# Designing a nanobody against a plasmid stabilization system protein

The target is a plasmid stabilization system protein: MSFQVRWSAAARADLLRLHDFLLDRAQTVEDLGAADLAIAAVEHAVANQLSRTPFIFRRVGASLTTRELIIPHGTTGYVARYEILPEIVLILGVRHQREEDYH

The starting nanobody, numbered sequentially along its chain: EVQLLESGGGEVQPGGSLRLSCAASGFTFSIYAMHWYRQAPGKQREWVSTITYSGFTDYASSVKGRFTISRDNAKNTLYLQMSSLRAEDTAVYYCAKIRLSLSRGFFKPYWGQGTLVTVKP

Co-folded model of the target and the binder:
Amino acid sequence: MSFQVRWSAAARADLLRLHDFLLDRAQTVEDLGAADLAIAAVEHAVANQLSRTPFIFRRVGASLTTRELIIPHGTTGYVARYEILPEIVLILGVRHQREEDYH
Amino acid sequence: EVQLLESGGGEVQPGGSLRLSCAASGFTFSIYAMHWYRQAPGKQREWVSTITYSGFTDYASSVKGRFTISRDNAKNTLYLQMSSLRAEDTAVYYCAKIRLSLSRGFFKPYWGQGTLVTVKP
């Protein structure tokens, strides 16, 4: 079974925020490339893992259908929060692993 | 037994407003995300809006800025406030929830019976 992955407006804004953070801290051309690769890794993990088996990842709170995918990248990682809908996985937000909550 | 019952549909002129309600029973409403879908004649059912258990909302681009989803957990009721209605909003509107199956790759949507919204040309 396959789910269509849909990015909420908030989640797309999160991707831009995360990318901007990495660009603001970049000191070399390699850092610019690494920023692009980090965002691509988030997008690829979401597309690959959540389109097939969104129900196997951890719950958020009391809900059975609100879940988080942990996306390791380098020495740290990202977290995508999502909702499972009929035929759709809606990405609610993305944060860096060390952030306390979603923006 | 899960039950979802929509109401509030009707005929309205372009630019008008309607408020749809979905009365829910047979499950713990407050911990589930709830959704609105719609189906126009001859078309596939399409997603309209979602509200999560924590209150996060999102909308299809065709309705964003015109429709507002909300919920009242004390009354086990989901709402859709529709304004600036257009002819293309004519459809049967369904509320929905989902239960995940224990079987891999399965999920079971629950749908209401729907309420018809007609926006006259």

All structures and binding effects here are computational predictions, with no experimental measurements behind them.

## CDR1 and CDR3

Introduce A33Y and L100V, and what you get is a large decline in predicted binding. In the starting design, our first baseline, the binder's Ala33 in CDR1 rests against the target's Glu83, and Leu100 in CDR3 meets target Phe55. The variant cannot be placed reliably on the target. Tyrosine may be too bulky for an alanine's space, but the two changes cannot be judged separately.

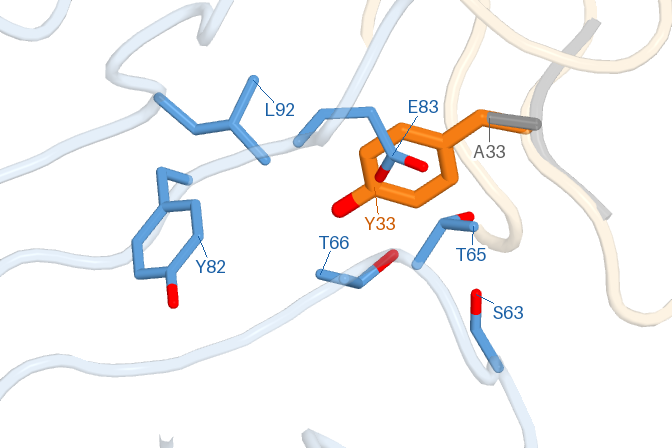
A33Y laid onto the earlier design's pose near target Thr66, Glu83 and Leu92, with the old side chain gray, the new one orange and target residues blue. Here and below, any dashes link polar atoms that lie close in one sampled model; the text counts only contacts that most of the models share.

Swapped into the baseline, K97Y boosts predicted binding and is carried forward. The binder's Lys97, at the base of CDR3, has no lasting contact, and Tyr97 only grazes target Pro86. Elsewhere, binder Arg45 gains a salt bridge to target Glu87 and binder Phe107 reaches target Phe55, while binder Ile98 leaves target Thr65. The benefit may therefore be indirect, arising from how nearby residues settle.

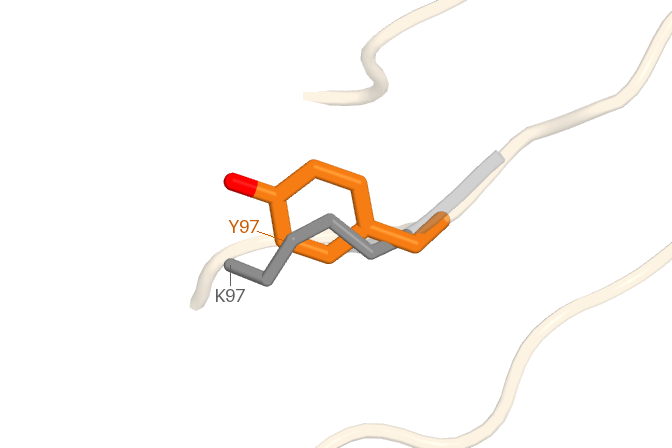
K97Y, with no target residue close enough to be drawn.

## The aromatic residues of CDR2

The F56Y form of the binder is predicted to grip the target far less tightly. Binder Phe56 lies against target Ser8, Ala10 and Leu92. Tyrosine keeps the latter two and hydrogen-bonds to Ser8, but binder Thr52 loses its contact with target Glu83. A new hydrogen bond need not be a net gain, since polar groups must give up water to form it.

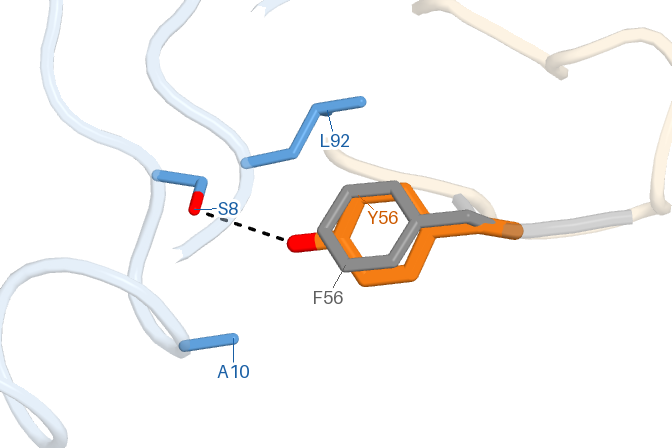
F56Y beside target Ser8, Ala10 and Leu92.

Introduce Y53R and there is essentially no shift in predicted binding, so the baseline stands. Binder Tyr53 hydrogen-bonds to the backbone of target Ala62 and leans on Ser63, whereas arginine only brushes both. This suggests that the tyrosine's hold on this target loop contributes little.

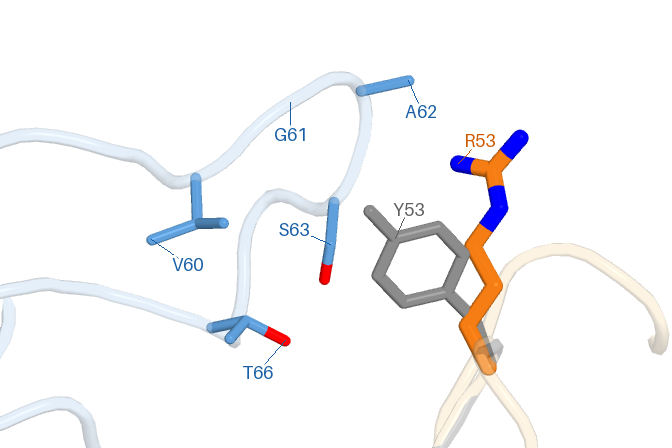
Y53R beside the target loop from Val60 to Ser63.

Made in the baseline, F56W severely impairs modelled binding. Tryptophan keeps none of the phenylalanine's steady contacts with target Ser8, Ala10 and Leu92. Taken with the tyrosine result, this suggests a patch that suits a plain phenyl ring and has little tolerance for a larger aromatic group.

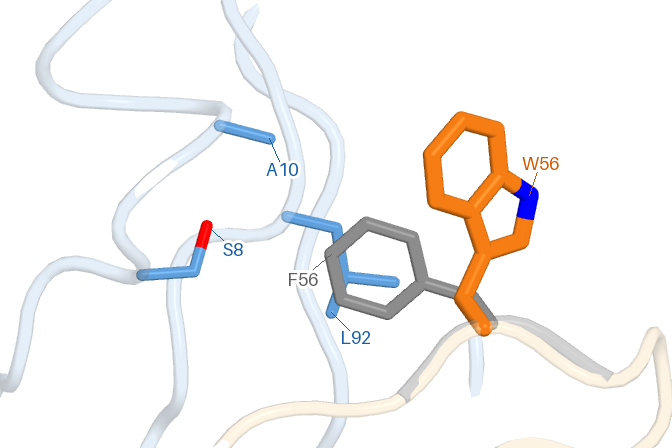
F56W with target Ser8, Ala10 and Leu92.

## CDR3 and its neighboring loops

The binder carrying L102I and P109G is expected to hold the target less tightly. Binder Leu102 touches target Leu64 and binder Pro109 sits against target Pro86. Neither replacement keeps its contact, and binder Leu100 also comes away from Leu64. Glycine may loosen a loop that proline stiffens, though the isoleucine could be responsible too.

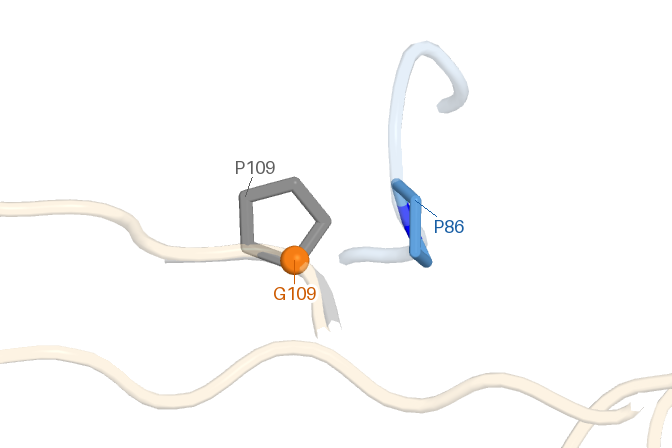
P109G near target Pro86.

Combine T52Q with L100E and you get a steep fall in computed binding. Binder Gln52 keeps the threonine's contacts with target Glu83 and Leu92 and adds a hydrogen bond to Glu83, but binder Phe56 loses target Ser8 and Ala10. In CDR3, Glu100 trades the leucine's nonpolar contact with target Leu64 for a glancing one with Arg67. Either disturbance could outweigh the added bond.

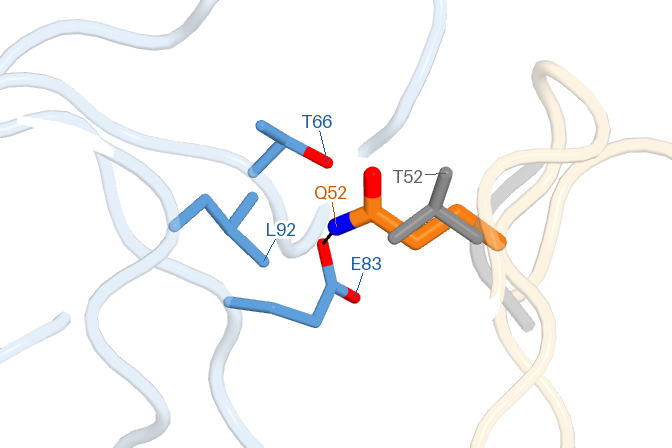
T52Q among target Thr66, Glu83 and Leu92.

Swapped in together, I31L and Y97K impair predicted binding. Binder Ile31 lightly touches target Ser63, as Tyr97 does target Pro86, and neither new residue makes a lasting contact. Such faint contacts explain little, but Y97K undoes an earlier gain and plausibly accounts for some of the loss.

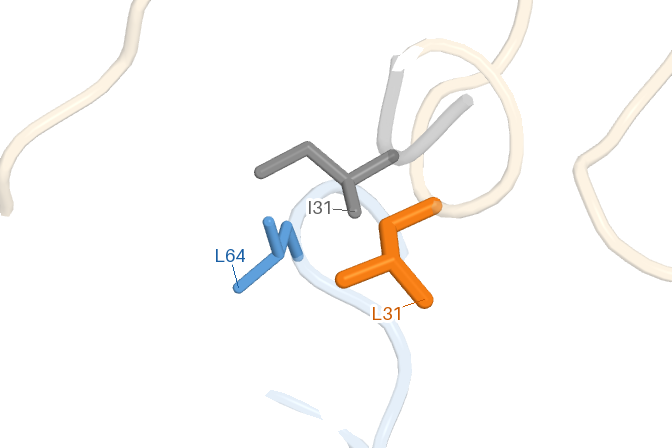
I31L near target Leu64.

With L100I and F107Y, the binder is predicted to grip more tightly, and this variant becomes the baseline. Where binder Leu100 meets only target Leu64, Ile100 also reaches Phe55 and Thr65. Binder Tyr107 keeps the phenylalanine's contacts with target Phe3 and Phe55 and exchanges Ile84 for Met1, while binder Tyr32 gains target Thr65. The pair seems to fit this largely hydrophobic surface better, though neither change can be credited alone.

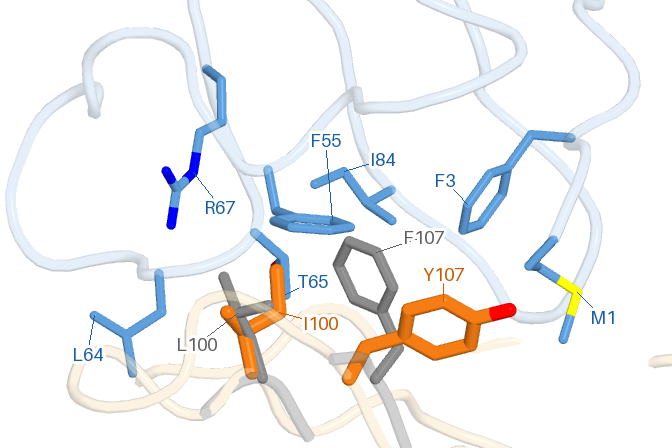
L100I and F107Y with target Met1, Phe3, Phe55, Leu64, Thr65 and Ile84.

## Facing the target's strands and the Pro86 loop

Introduce T52L and predicted binding drops sharply. Leucine touches the same target residues as the binder's threonine, Glu83 and Leu92, but binder Phe56 loses target Ser8. Glutamine at position 52 comes with a similar disturbance, so a longer side chain here may displace Phe56, whatever its polarity.

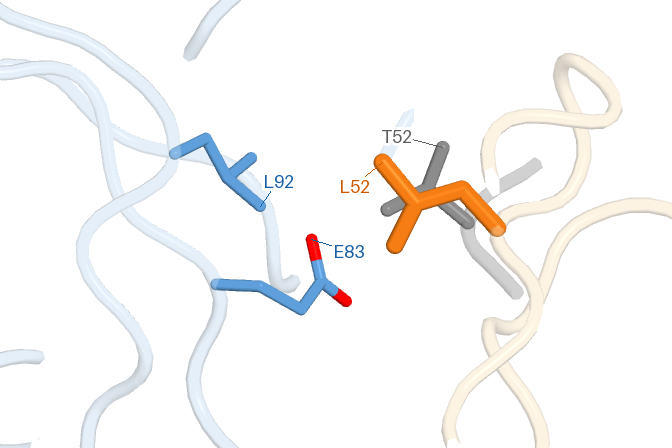
T52L beside target Glu83 and Leu92.

Placed in the baseline, A33K and F56D greatly weaken modelled binding. No dependable bound structure emerges, so only the old contacts can guide us. Lysine might seem a natural partner for target Glu83, but it needs much more room than binder Ala33. Aspartate replaces the Phe56 ring with a charge beside the target's nonpolar Ala10 and Leu92. Either could be costly.

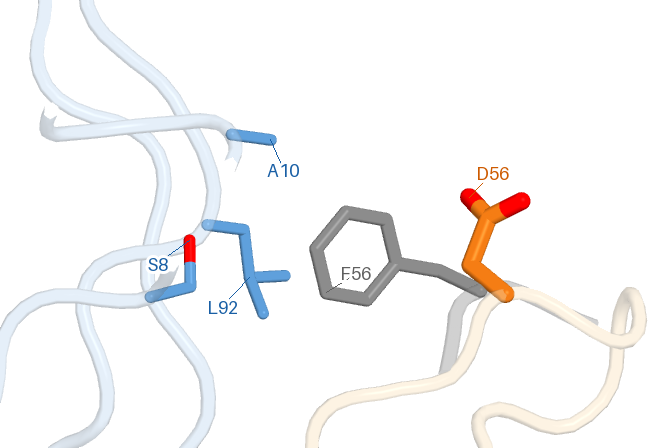
F56D laid onto the earlier design's pose, with target Ser8, Ala10 and Leu92.

The H35W and I100W form is predicted to hold on far less tightly. In the baseline, binder His35 rests on target Leu85, and Ile100 nestles among target Phe55, Leu64 and Thr65. With both tryptophans, the binder's placement becomes uncertain, perhaps because one or both sites are overfilled.

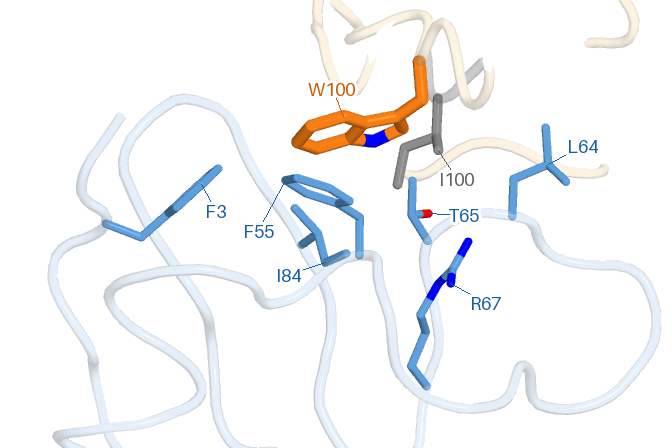
I100W among target Phe55, Leu64, Thr65 and Ile84.

Make H35F alone and the result is again a large decline in predicted binding, with no trustworthy arrangement of the complex. Phenylalanine might look well suited to target Leu85, but it is larger than histidine and lacks its hydrogen-bonding nitrogens. Both variants at this position are consistent with a need for histidine's size or polarity.

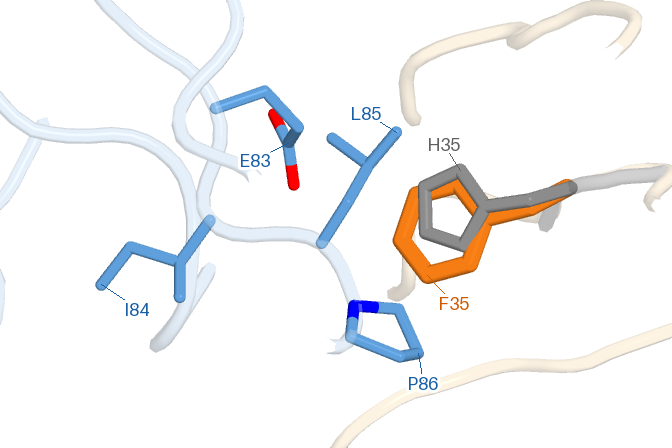
H35F facing the target stretch from Glu83 to Pro86.

Swapped into the baseline, A96F strongly impairs computed binding. Binder Ala96, at the start of CDR3, only just reaches target Pro86, and the variant has no convincing bound position. A large ring here may crowd the interface or the nanobody's own core.

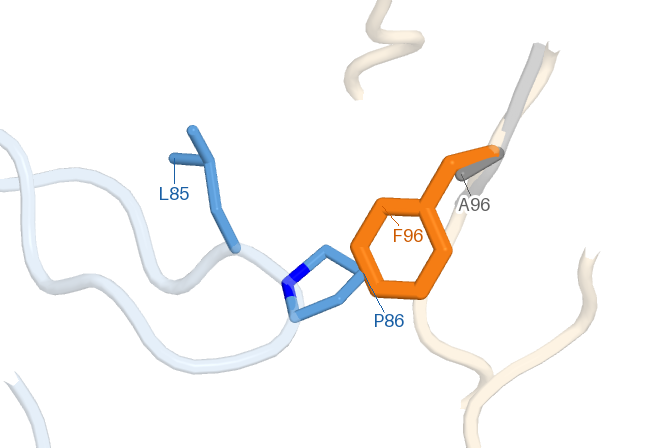
A96F laid onto the earlier design's pose near target Leu85 and Pro86.

## Polar and charged sites across the loops

The binder with L102D and F106S is predicted to grip the target more tightly, and both changes join the baseline. Binder Asp102 trades the leucine's contact with target Leu64 for a salt bridge to Arg67, and binder Ile100 gains target Ile84. Position 106 has no steady contact before or after. Charge pairing is an appealing explanation, but an indirect effect of the serine remains possible.

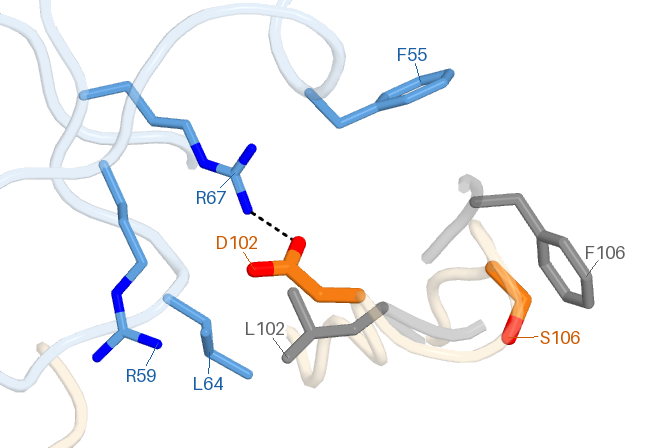
L102D and F106S with target Phe55, Arg59, Leu64 and Arg67.

Introduce T52L into this new baseline and predicted binding again falls steeply. Binder Leu52 keeps target Glu83 but loses Leu92, binder Phe56 leaves target Ser8 and Ala10, and binder Tyr32 leaves target Thr65. A new contact between binder Trp111 and target Glu87 apparently cannot compensate. Every enlargement tried at position 52 coincides with Phe56 losing part of its hold.

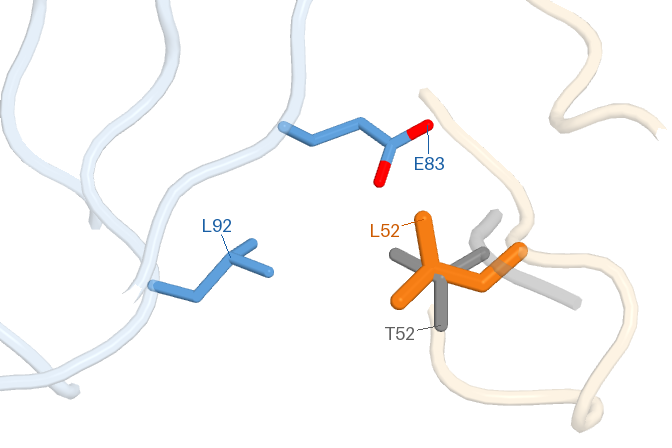
T52L with target Glu83 and Leu92.

Added to the baseline, I31Q and D58R severely impair predicted binding and leave the bound arrangement unresolved. Binder Ile31 hydrogen-bonds through its backbone to target Ser63, which glutamine could in principle also do. Binder Asp58 touches target Ser8 and hydrogen-bonds to the backbone of Ala9, a role that a long, positive arginine seems unlikely to fill. The paired changes leave the cause open.

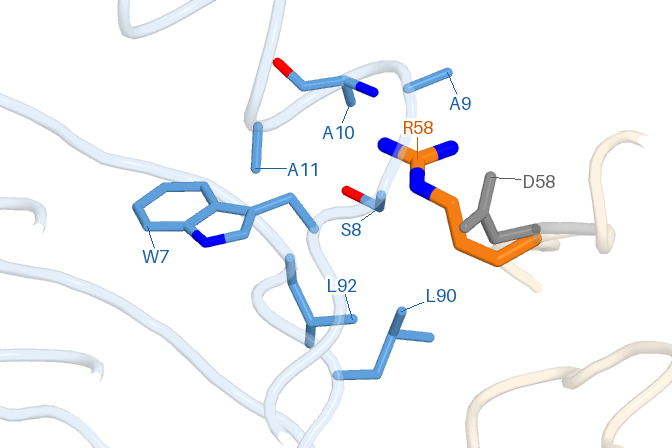
D58R laid onto the earlier design's pose near target Ser8, Ala9 and Ala10.

## The whole interface

The best design carries K97Y, L100I, L102D, F106S and F107Y, all in CDR3, and is predicted to bind far better than the start.

Its sequence: EVQLLESGGGEVQPGGSLRLSCAASGFTFSIYAMHWYRQAPGKQREWVSTITYSGFTDYASSVKGRFTISRDNAKNTLYLQMSSLRAEDTAVYYCAYIRISDSRGSYKPYWGQGTLVTVKP

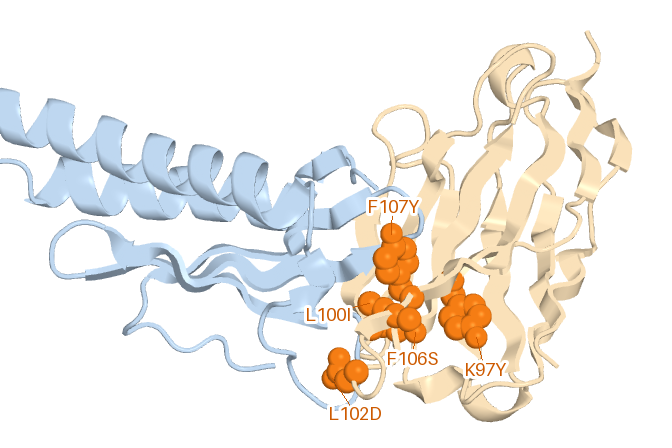
The final complex, with the target pale blue, the binder pale orange and the side chains that differ from the start as orange spheres.

In the modelled complex, the target's Leu85 and Pro86 form a hub, surrounded by binder His35, Tyr37, Trp47, Ile98, Pro109 and Trp111. Tyr37 hydrogen-bonds to the Pro86 backbone, and binder Arg45 pairs with target Glu87. Most of these binder positions are never varied, but the predictions favor keeping histidine at 35, and prefer tyrosine to lysine at nearby 97.

Across target Glu83, Leu92, Ser8 and Ala10, they favor the starting residues: a compact threonine at binder position 52 and a plain phenylalanine at 56. A small Ala33 and an acidic Asp58 also look worth keeping, though that evidence comes from paired changes. Position 53 tolerates arginine.

In CDR3, the predictions favor a branched, nonpolar Ile100 together with an aromatic Tyr107 over target Met1, Phe3, Phe55 and Ile84, and an acidic Asp102 facing target Arg67, accompanied by Ser106. They argue against extra bulk at binder positions 35, 52, 56 and 96, and against gaining a hydrogen bond at the expense of the surrounding fit.